The target was a lipocalin-like protein from Flavobacterium.

Target sequence: MKKIALFALGFIAISCTENKQVNSIVSIQGQWKTLQKKVSAKAPSHNVGNCDGDNVKWKGDIYTFNADGSFSTKDICSGKPNNTQGNKWKYEDNVLTLEYMDKDNEMKEVYSVSDIGGDKIKWRMIYTRHDMNYMENTGYYLIMQKQ

Starting minibinder sequence: QSGFEDPDELFKALIKDQDFDEEQKQELKDMLNDPDTTVDDVVMYLRYTFPGRSFKTIREMEIILRTYEPPN

Co-folded model of the target and the binder:
Amino acid sequence: MKKIALFALGFIAISCTENKQVNSIVSIQGQWKTLQKKVSAKAPSHNVGNCDGDNVKWKGDIYTFNADGSFSTKDICSGKPNNTQGNKWKYEDNVLTLEYMDKDNEMKEVYSVSDIGGDKIKWRMIYTRHDMNYMENTGYYLIMQKQ
Amino acid sequence: QSGFEDPDELFKALIKDQDFDEEQKQELKDMLNDPDTTVDDVVMYLRYTFPGRSFKTIREMEIILRTYEPPN
């Protein structure tokens, strides 16, 4: 009887160990490079940031998300930072919210984020606001690669 | 039932004084000729294809899109 009870306790410990494996939490903090974008539901997607070819029309950005809730972006090819102010990010429940000032205009972008494997995530826009003008469920998306 | 009444005239109005290349012009033309395209679809294209376009310019293009009537 007592020996059987000890085996049962050991078996419970083994089960707890199995639950500790393979918990990957997608973290937005860090640096992400735009690989592809679809700018409209009615336009094809495009690869971006190919600096060796004719890439002028499909510019891509590198996003840097800091632990303090700030972020910055720069053009992949020129390395020039985008001139925005007050850049803040929040990430909860696979929803990424970006807020910033572009000159005097208040900008807000909200994305549903999904893991697509290979150090890549997809940002599907669910809301965008440009001062008082907003759109929802636009079909816009970015494919982002962790740097 | 949804669609732009004169896509060719609207296209000309949207690209006036704008720096679209030929692929971008063709994509814009194709979407204006698609009867399922909404104004919001076109606004998204204009805003996010050519970054740095001013908010006033995007608003003016939206007004053109929502109120377009071909000349008599």
């Amino acid at each position: 009887m007592k020996k059987i009870a000890l085996f049962a306790l050991g078996f419970i410990a083994i089960s707890c160990t199995e639950n500790k494996q393979v918990n990957s939490i997608v973290s937005i903090q860090g640096q992400w490079k735009t690989l592809q974008k679809k700018v409209s539901a009615k336009a094809p997607s495009h690869n971006v940031g190919n600096c060796d070819g004719d890439n002028v029309k499909w510019k891509g950005d590198i996003y840097t998300f800091n632990a303090d809730g700030s972020f910055s972006t720069k053009d992949i090819c020129s390395g020039k930072p985008n001139n925005t102010q007050g850049n803040k990010w929040k990430y909860e429940d696979n929803v990424l919210t970006l807020e910033y000032m572009d000159k005097d205009n208040e900008m807000k972008e909200v994305y549903s984020v999904s893991d697509i494997g290979g150090d890549k995530i997809k940002w599907r826009m669910i809301y965008t606001r440009h001062d008082m003008n907003y759109m929802e469920n636009t079909g816009y998306y970015l494919i982002m690669q962790k740097q | 039932q949804s669609g732009f009444e004169d896509p060719d005239e609207l296209f000309k109005a949207l690209i006036k004084d704008q720096d679209f290349d030929e692929e971008q012009k063709q994509e814009l033309k194709d979407m204006l000729n698609d009867p399922d395209t909404t104004v919001d679809d076109v606004v998204m294209y204009l805003r996010y294809t050519f970054p740095g376009r001013s908010f006033k310019t995007i608003r003016e293009m939206e007004i053109i899109l929502r109120t377009y009537e071909p000349p008599n």

All structures and binding changes described here were computed, not measured.

## Variant 1

E23I+E27K+M31V+R59G altered helices 2 and 4 of the binder. Glu23 had formed a salt bridge with target Lys57, Glu27 had contacted Pro44 and hydrogen-bonded to His46, Met31 had rested against Lys42, and Arg59 had grazed Asn133.

The predicted effect on binding was strongly unfavorable, and no reliable complex emerged. Removing acids from a basic patch may have contributed, though no mutation was isolated.

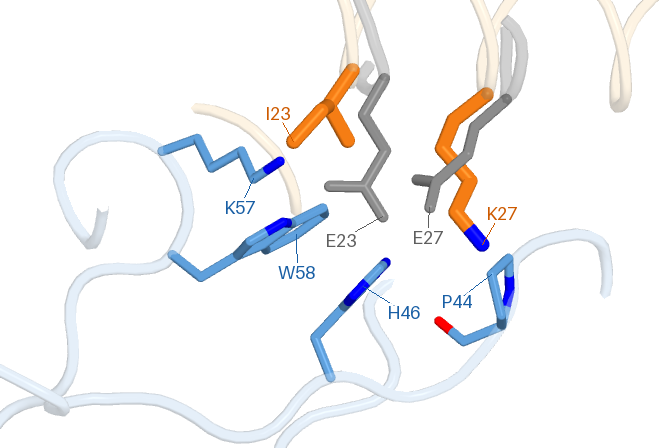
E27K and E23I overlaid on the earlier pose near target Pro44, His46, Lys57 and Trp58, with old side chains gray, new ones orange and target residues blue. The close-ups each come from a single predicted structure, whose polar contacts are dashed; the text goes by what most predictions agree on, which may be fewer bonds.

## Variant 2

D21L replaced a binder loop aspartate that had lain against target Lys57 and formed a salt bridge with it.

The computed verdict was essentially no change, and the starting design remained the running best. Leu21 still touched Lys57, while binder Glu23 gained contact with Trp58 and binder Tyr48 hydrogen-bonded to Glu109. These gains may have offset the lost charge pair.

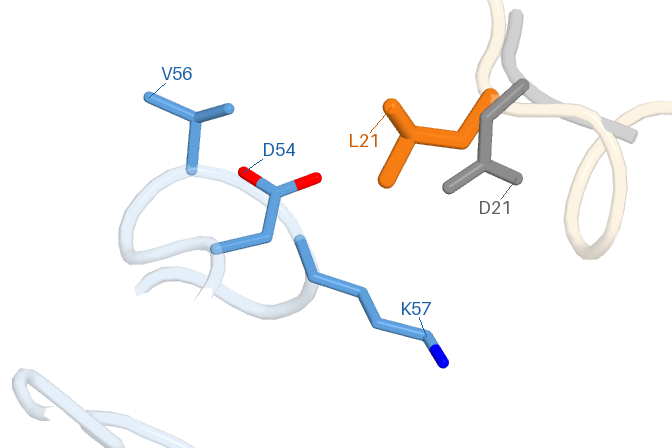
D21L beside target Asp54, Val56 and Lys57.

## Variant 3

E23K+E27Y+M44V+F55N changed both helix 2 glutamates, along with Met44 in helix 3 and Phe55 in helix 4. Met44 had nestled among target Ser40, Met135, Thr138 and Tyr140, and Phe55 had contacted Asn105 and His130.

On this prediction, binding would be much weaker, and the binder's placement was uncertain. Lys23 could have repelled target Lys57, and valine may have been too short to replace methionine.

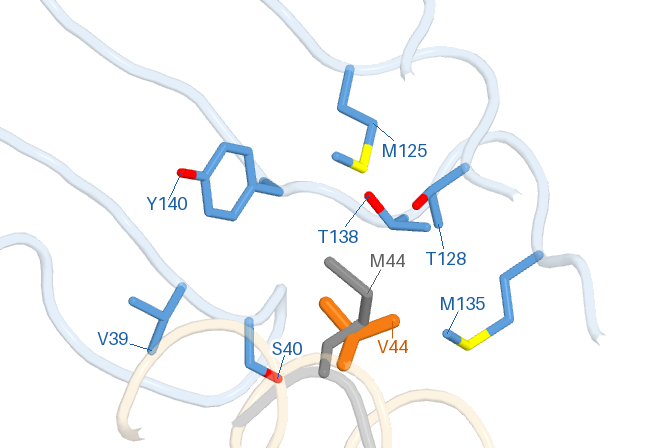
M44V overlaid on the earlier pose near target Ser40, Met135, Thr138 and Tyr140.

## Variant 4

D21L+D30N+D40Q+E69A removed four acids from the binder. Asp21 had paired with target Lys57 and Asp40, in helix 3, had touched Met135. Asp30 and Glu69 had no stable target contacts.

The modelled effect was favorable, and this variant became the running best. Gln40 retained Met135 and hydrogen-bonded to the Glu136 backbone, plausibly through its longer reach and donor amide. Leu21 contacted target Asp54, Lys57 and Trp58. Binder Asp19 replaced Glu23 as the salt-bridge partner of Lys57, and binder Glu23 and Gln24 met Trp58 as Thr49 left it. D21L alone had been neutral, and the gain could not be assigned to one mutation.

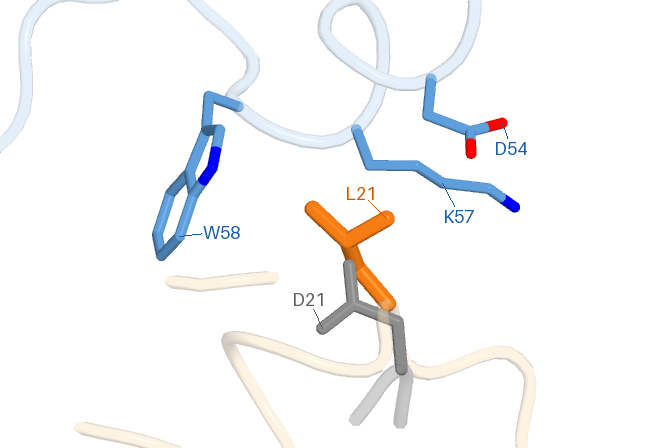
D21L beside target Asp54, Lys57 and Trp58.

## Variant 5

I58L exchanged a helix 4 residue that had no lasting contact with the target.

The predicted verdict was little change, so the mutation was not kept. Leu58 also stayed off the interface, and the loss of packing between binder Tyr48 and target His130 had no evident cost.

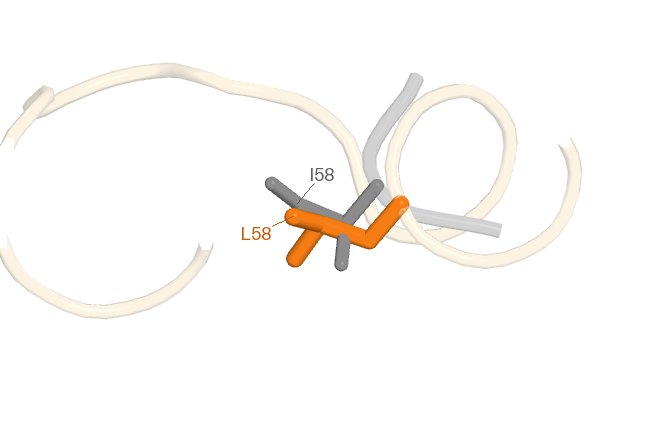
I58L, with no target residue close enough to draw.

## Variant 6

S2K placed a positive charge in the binder's N-terminal loop, where Ser2 had made no stable target contact.

On this prediction, binding would be stronger, and S2K joined the running best. Lys2 did not engage the target either. Binder Asp34 gained packing against target Lys42, while Asp19 lost its salt bridge and Leu21 withdrew from Asp54 and Trp58. These shifts did not explain the improvement.

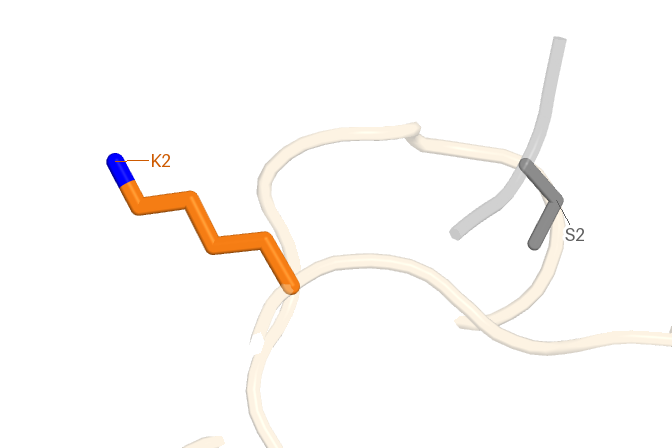
S2K with the previous binder overlaid on the new pose and no target residue close enough to draw.

## Variant 7

L21F+E27F+M44F+F55Y put new aromatic side chains at four interface positions. Binder Leu21 had touched target Lys57, and Glu27 had engaged Pro44, His46 and Trp58. Met44 had occupied its usual site, now including Met125, and Phe55 had contacted Asn105 and His130.

The computed effect was strongly unfavorable, with no dependable binding geometry. Phe27 could not supply the His46 hydrogen bond, and a rigid ring may have fitted poorly in place of flexible Met44.

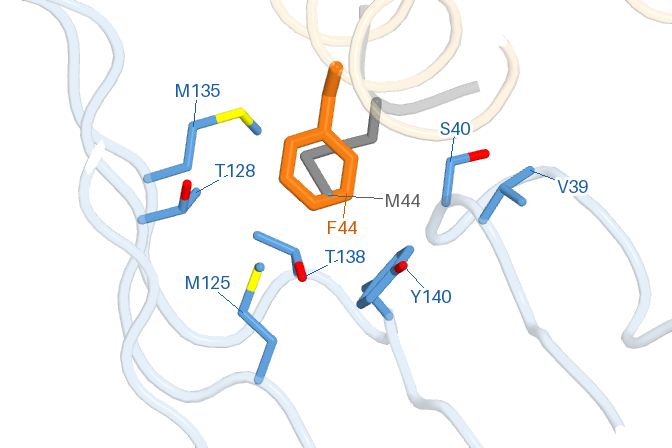
M44F among target Ser40, Met125, Met135, Thr138 and Tyr140.

## Variant 8

I58L was tested again, now with Lys2 present. Binder Ile58 still had no persistent target contact.

The modelled verdict was again no appreciable change, and isoleucine was retained. Leu58 gained no contacts, consistent with a similar hydrophobic residue being tolerated outside the interface.

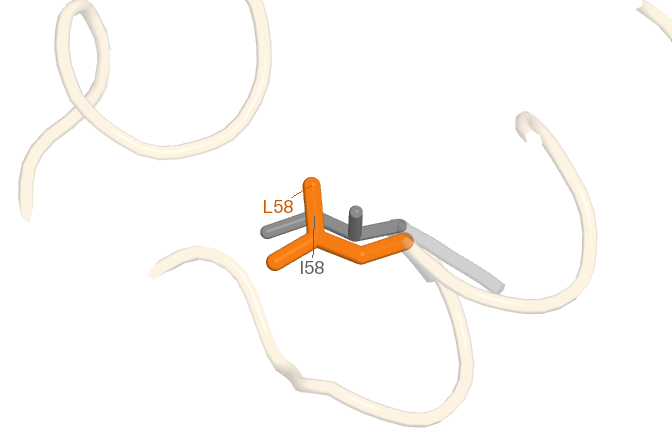
I58L, with no target residue within drawing range.

## Variant 9

T37A+M44A+Y48K altered helix 3 and the preceding loop. Binder Thr37 had touched target Lys42, and Met44 had filled the site around Met135. Tyr48 had lain against Val39, His130 and Tyr140, hydrogen-bonded to Glu109 and His130, and made a backbone hydrogen bond with Lys37.

On this prediction, binding would be far weaker, and no credible complex was obtained. Losing both the methionine and the aromatic ring probably stripped much of the central packing.

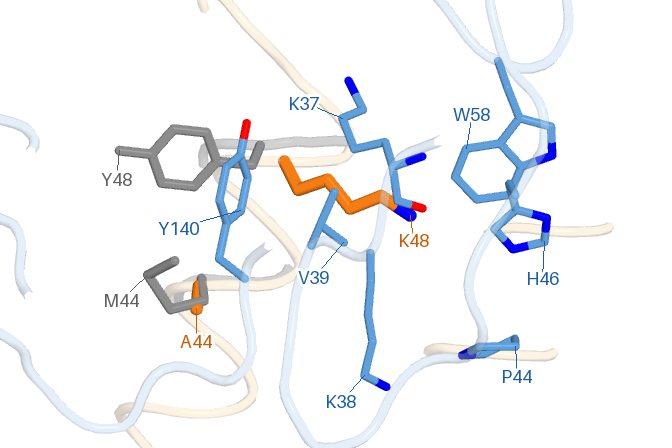
Y48K and M44A overlaid on the earlier pose near target Lys37, Val39 and Tyr140.

## Variant 10

Y45R replaced a helix 3 tyrosine that had covered target Val39 and Ala43.

The predicted effect was strongly unfavorable, and the binder had no well-defined position. This single mutation showed that position 45 mattered. Arginine probably matched the nonpolar patch poorly while adding positive charge to a lysine-rich region of the target.

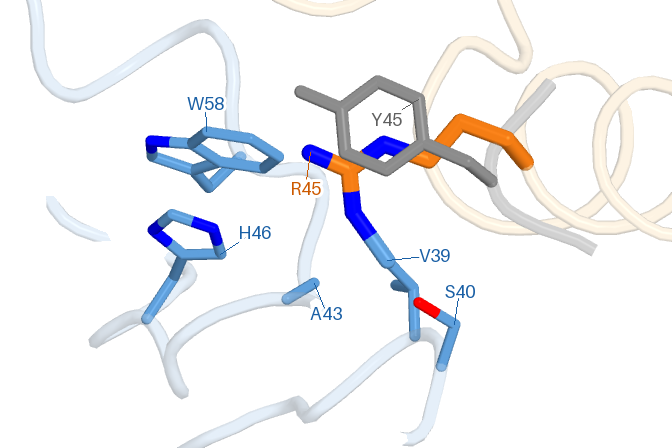
Y45R near target Val39, Ala43, His46 and Trp58.

## Variant 11

Q24Y+V43I+Y48I+R59S spanned three binder helices. Gln24 had contacted target Trp58, Val43 had brushed Met135, and Tyr48 had made its packing and hydrogen-bond network. Arg59 had no stable partner on the target.

The computed verdict was severe impairment, with no trustworthy docking arrangement. Isoleucine lacks the ring and hydroxyl of Tyr48, a plausible but unisolated cause.

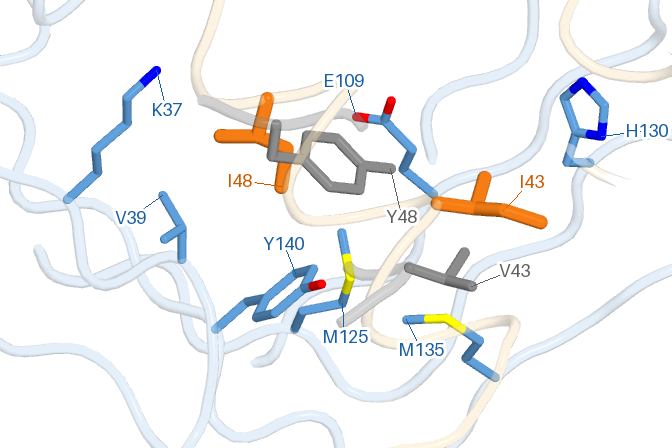
Y48I and V43I near target Val39, Glu109, His130, Met135 and Tyr140.

## Variant 12

L21M+Q40I+M44Q changed one loop position and two in helix 3. Binder Leu21 had touched target Lys57, Gln40 had engaged Met135 and the Glu136 backbone, and Met44 had contacted Ser40, Met125, Met135, Thr138 and Tyr140.

On this prediction, binding would be much weaker. Met21 kept Lys57, but Ile40 disengaged and Gln44 traded the methionine's packing for a hydrogen bond to the Val39 backbone. Binder Arg47 lost a salt bridge with Asp102, and Tyr48 lost its hydrogen bonds to Glu109 and His130. Helix 3 appeared to have loosened.

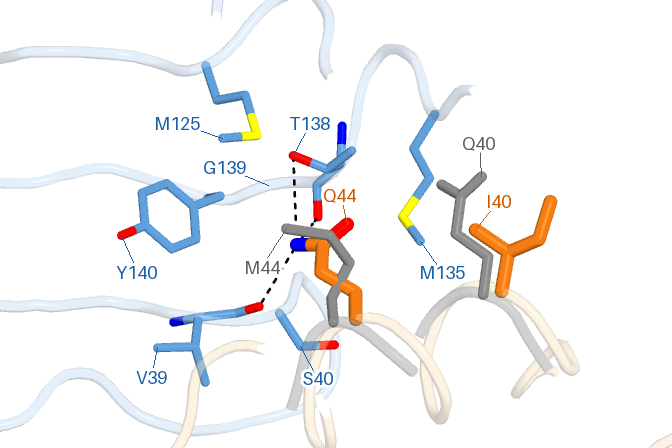
M44Q and Q40I near target Val39, Ser40, Met135, Thr138 and Tyr140.

## Variant 13

Q40L replaced only the binder glutamine that had touched target Met135 and hydrogen-bonded to the Glu136 backbone.

The modelled effect was unfavorable. Leu40 kept Met135 but lost the hydrogen bond, suggesting that the amide mattered beyond its packing. Binder Glu23 and Glu27 also lost interactions with target Trp58, and Asp34 lost packing on Lys42. New binder–target pairings (Asp19–Lys57, Leu21–Trp58 and Arg47–Met107) apparently did not compensate.

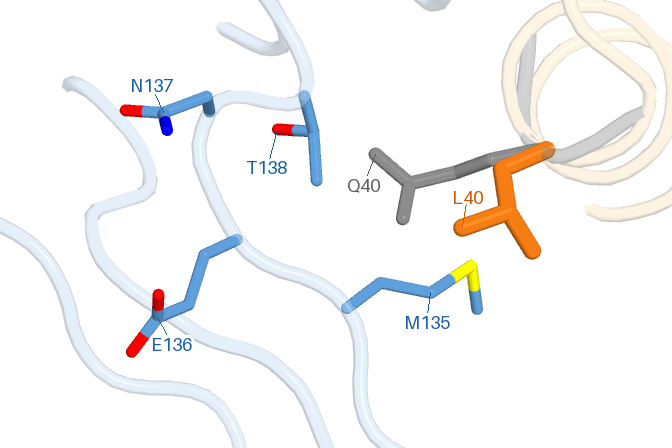
Q40L beside target Met135, Glu136, Asn137 and Thr138.

## Variant 14

D34E+Q40V+D41Y+Y45E altered helix 3 and the loop before it. Binder Asp34 had formed a salt bridge with target Lys42, while Asp41 had touched Lys42 and made a backbone hydrogen bond with Ser40. Gln40 had engaged Met135 and Glu136, and Tyr45 had covered Val39 and Ala43.

The predicted verdict was major impairment, and the complex could not be modelled reliably. Like arginine, glutamate at position 45 put charge against a nonpolar patch, although the other mutations could also have contributed.

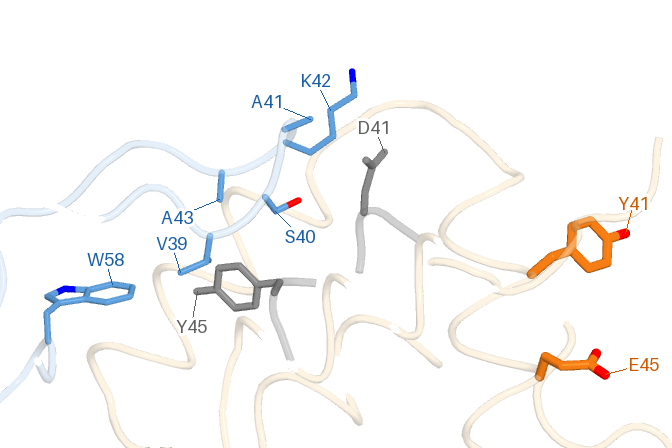
Y45E and D41Y overlaid on the earlier pose near target Val39, Ser40, Lys42 and Ala43.

## Variant 15

E27A+Q40S+R59A shortened three binder side chains. Glu27 had contacted target Pro44, His46 and Trp58, Gln40 had engaged Met135 and Glu136, and Arg59 had made no lasting contact.

On this prediction, binding would be far weaker. Ala27 lost its target contacts, Ala59 made none, and Ser40 in the binder kept only Met135. Binder Asp19 and Leu21 gained contacts around target Lys57, while Glu23 lost its Trp58 hydrogen bond and Arg47 left His130. The residues at 27 and 40 were probably too short to preserve their hydrogen bonds.

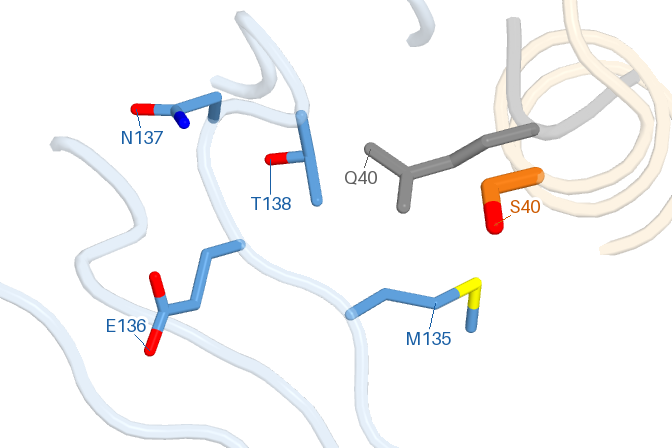
Q40S beside target Met135, Glu136, Asn137 and Thr138.

## Variant 16

R53L+Y68F+P70R changed two loop residues and one in helix 4, none in stable contact with the target.

The computed effect was favorable, and this variant became the running best. The new residues also stayed off the interface. Binder Glu23 exchanged its Trp58 hydrogen bond for a salt bridge with target Lys57, and Gln24 hydrogen-bonded to the Lys57 backbone. Any benefit was presumably indirect, and no single mutation could be credited.

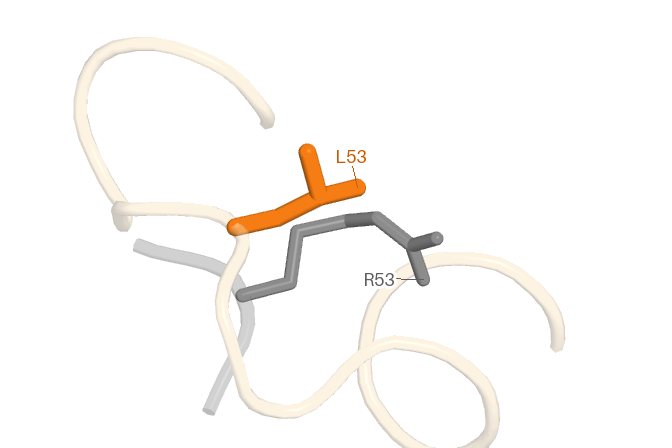
R53L, with no target residue close enough to draw.

## Final design and target preferences

The best design overall carried S2K+D21L+D30N+D40Q+R53L+Y68F+E69A+P70R. Its predicted binding was far better than that of the starting design, and its interface was modelled with confidence.

Final sequence: QKGFEDPDELFKALIKDQDFLEEQKQELKNMLNDPDTTVQDVVMYLRYTFPGLSFKTIREMEIILRTFARPN

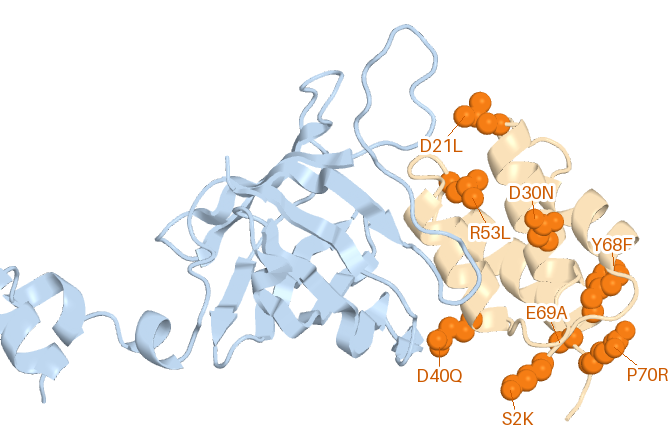
The final complex, with the target pale blue, the binder pale orange and side chains that differ from the start as orange spheres.

The predictions favored an interface centered on binder helix 3. It used a flexible, hydrophobic Met44 among target Met125, Met135, Thr138 and Tyr140, and an aromatic Tyr45 over Val39 and Ala43. Tyr48 supplied both a ring for packing and hydrogen bonds to Glu109, Thr128 and His130, while Gln40 offered an amide to the Glu136 backbone.

Around this core, the models favored complementary polar residues: binder Glu23 at target Lys57, Glu27 at His46, Asp34 and Asp41 at Lys42, and Arg47 at Asp102. Binder Leu21 and Phe55 added packing against Lys57 and Met107, respectively.

The predictions disfavored arginine at binder position 45 and leucine at 40, each tested alone. Every variant that replaced Glu27, Met44 or Tyr48 also scored far worse, though always alongside other mutations, so these residues appeared safest left intact.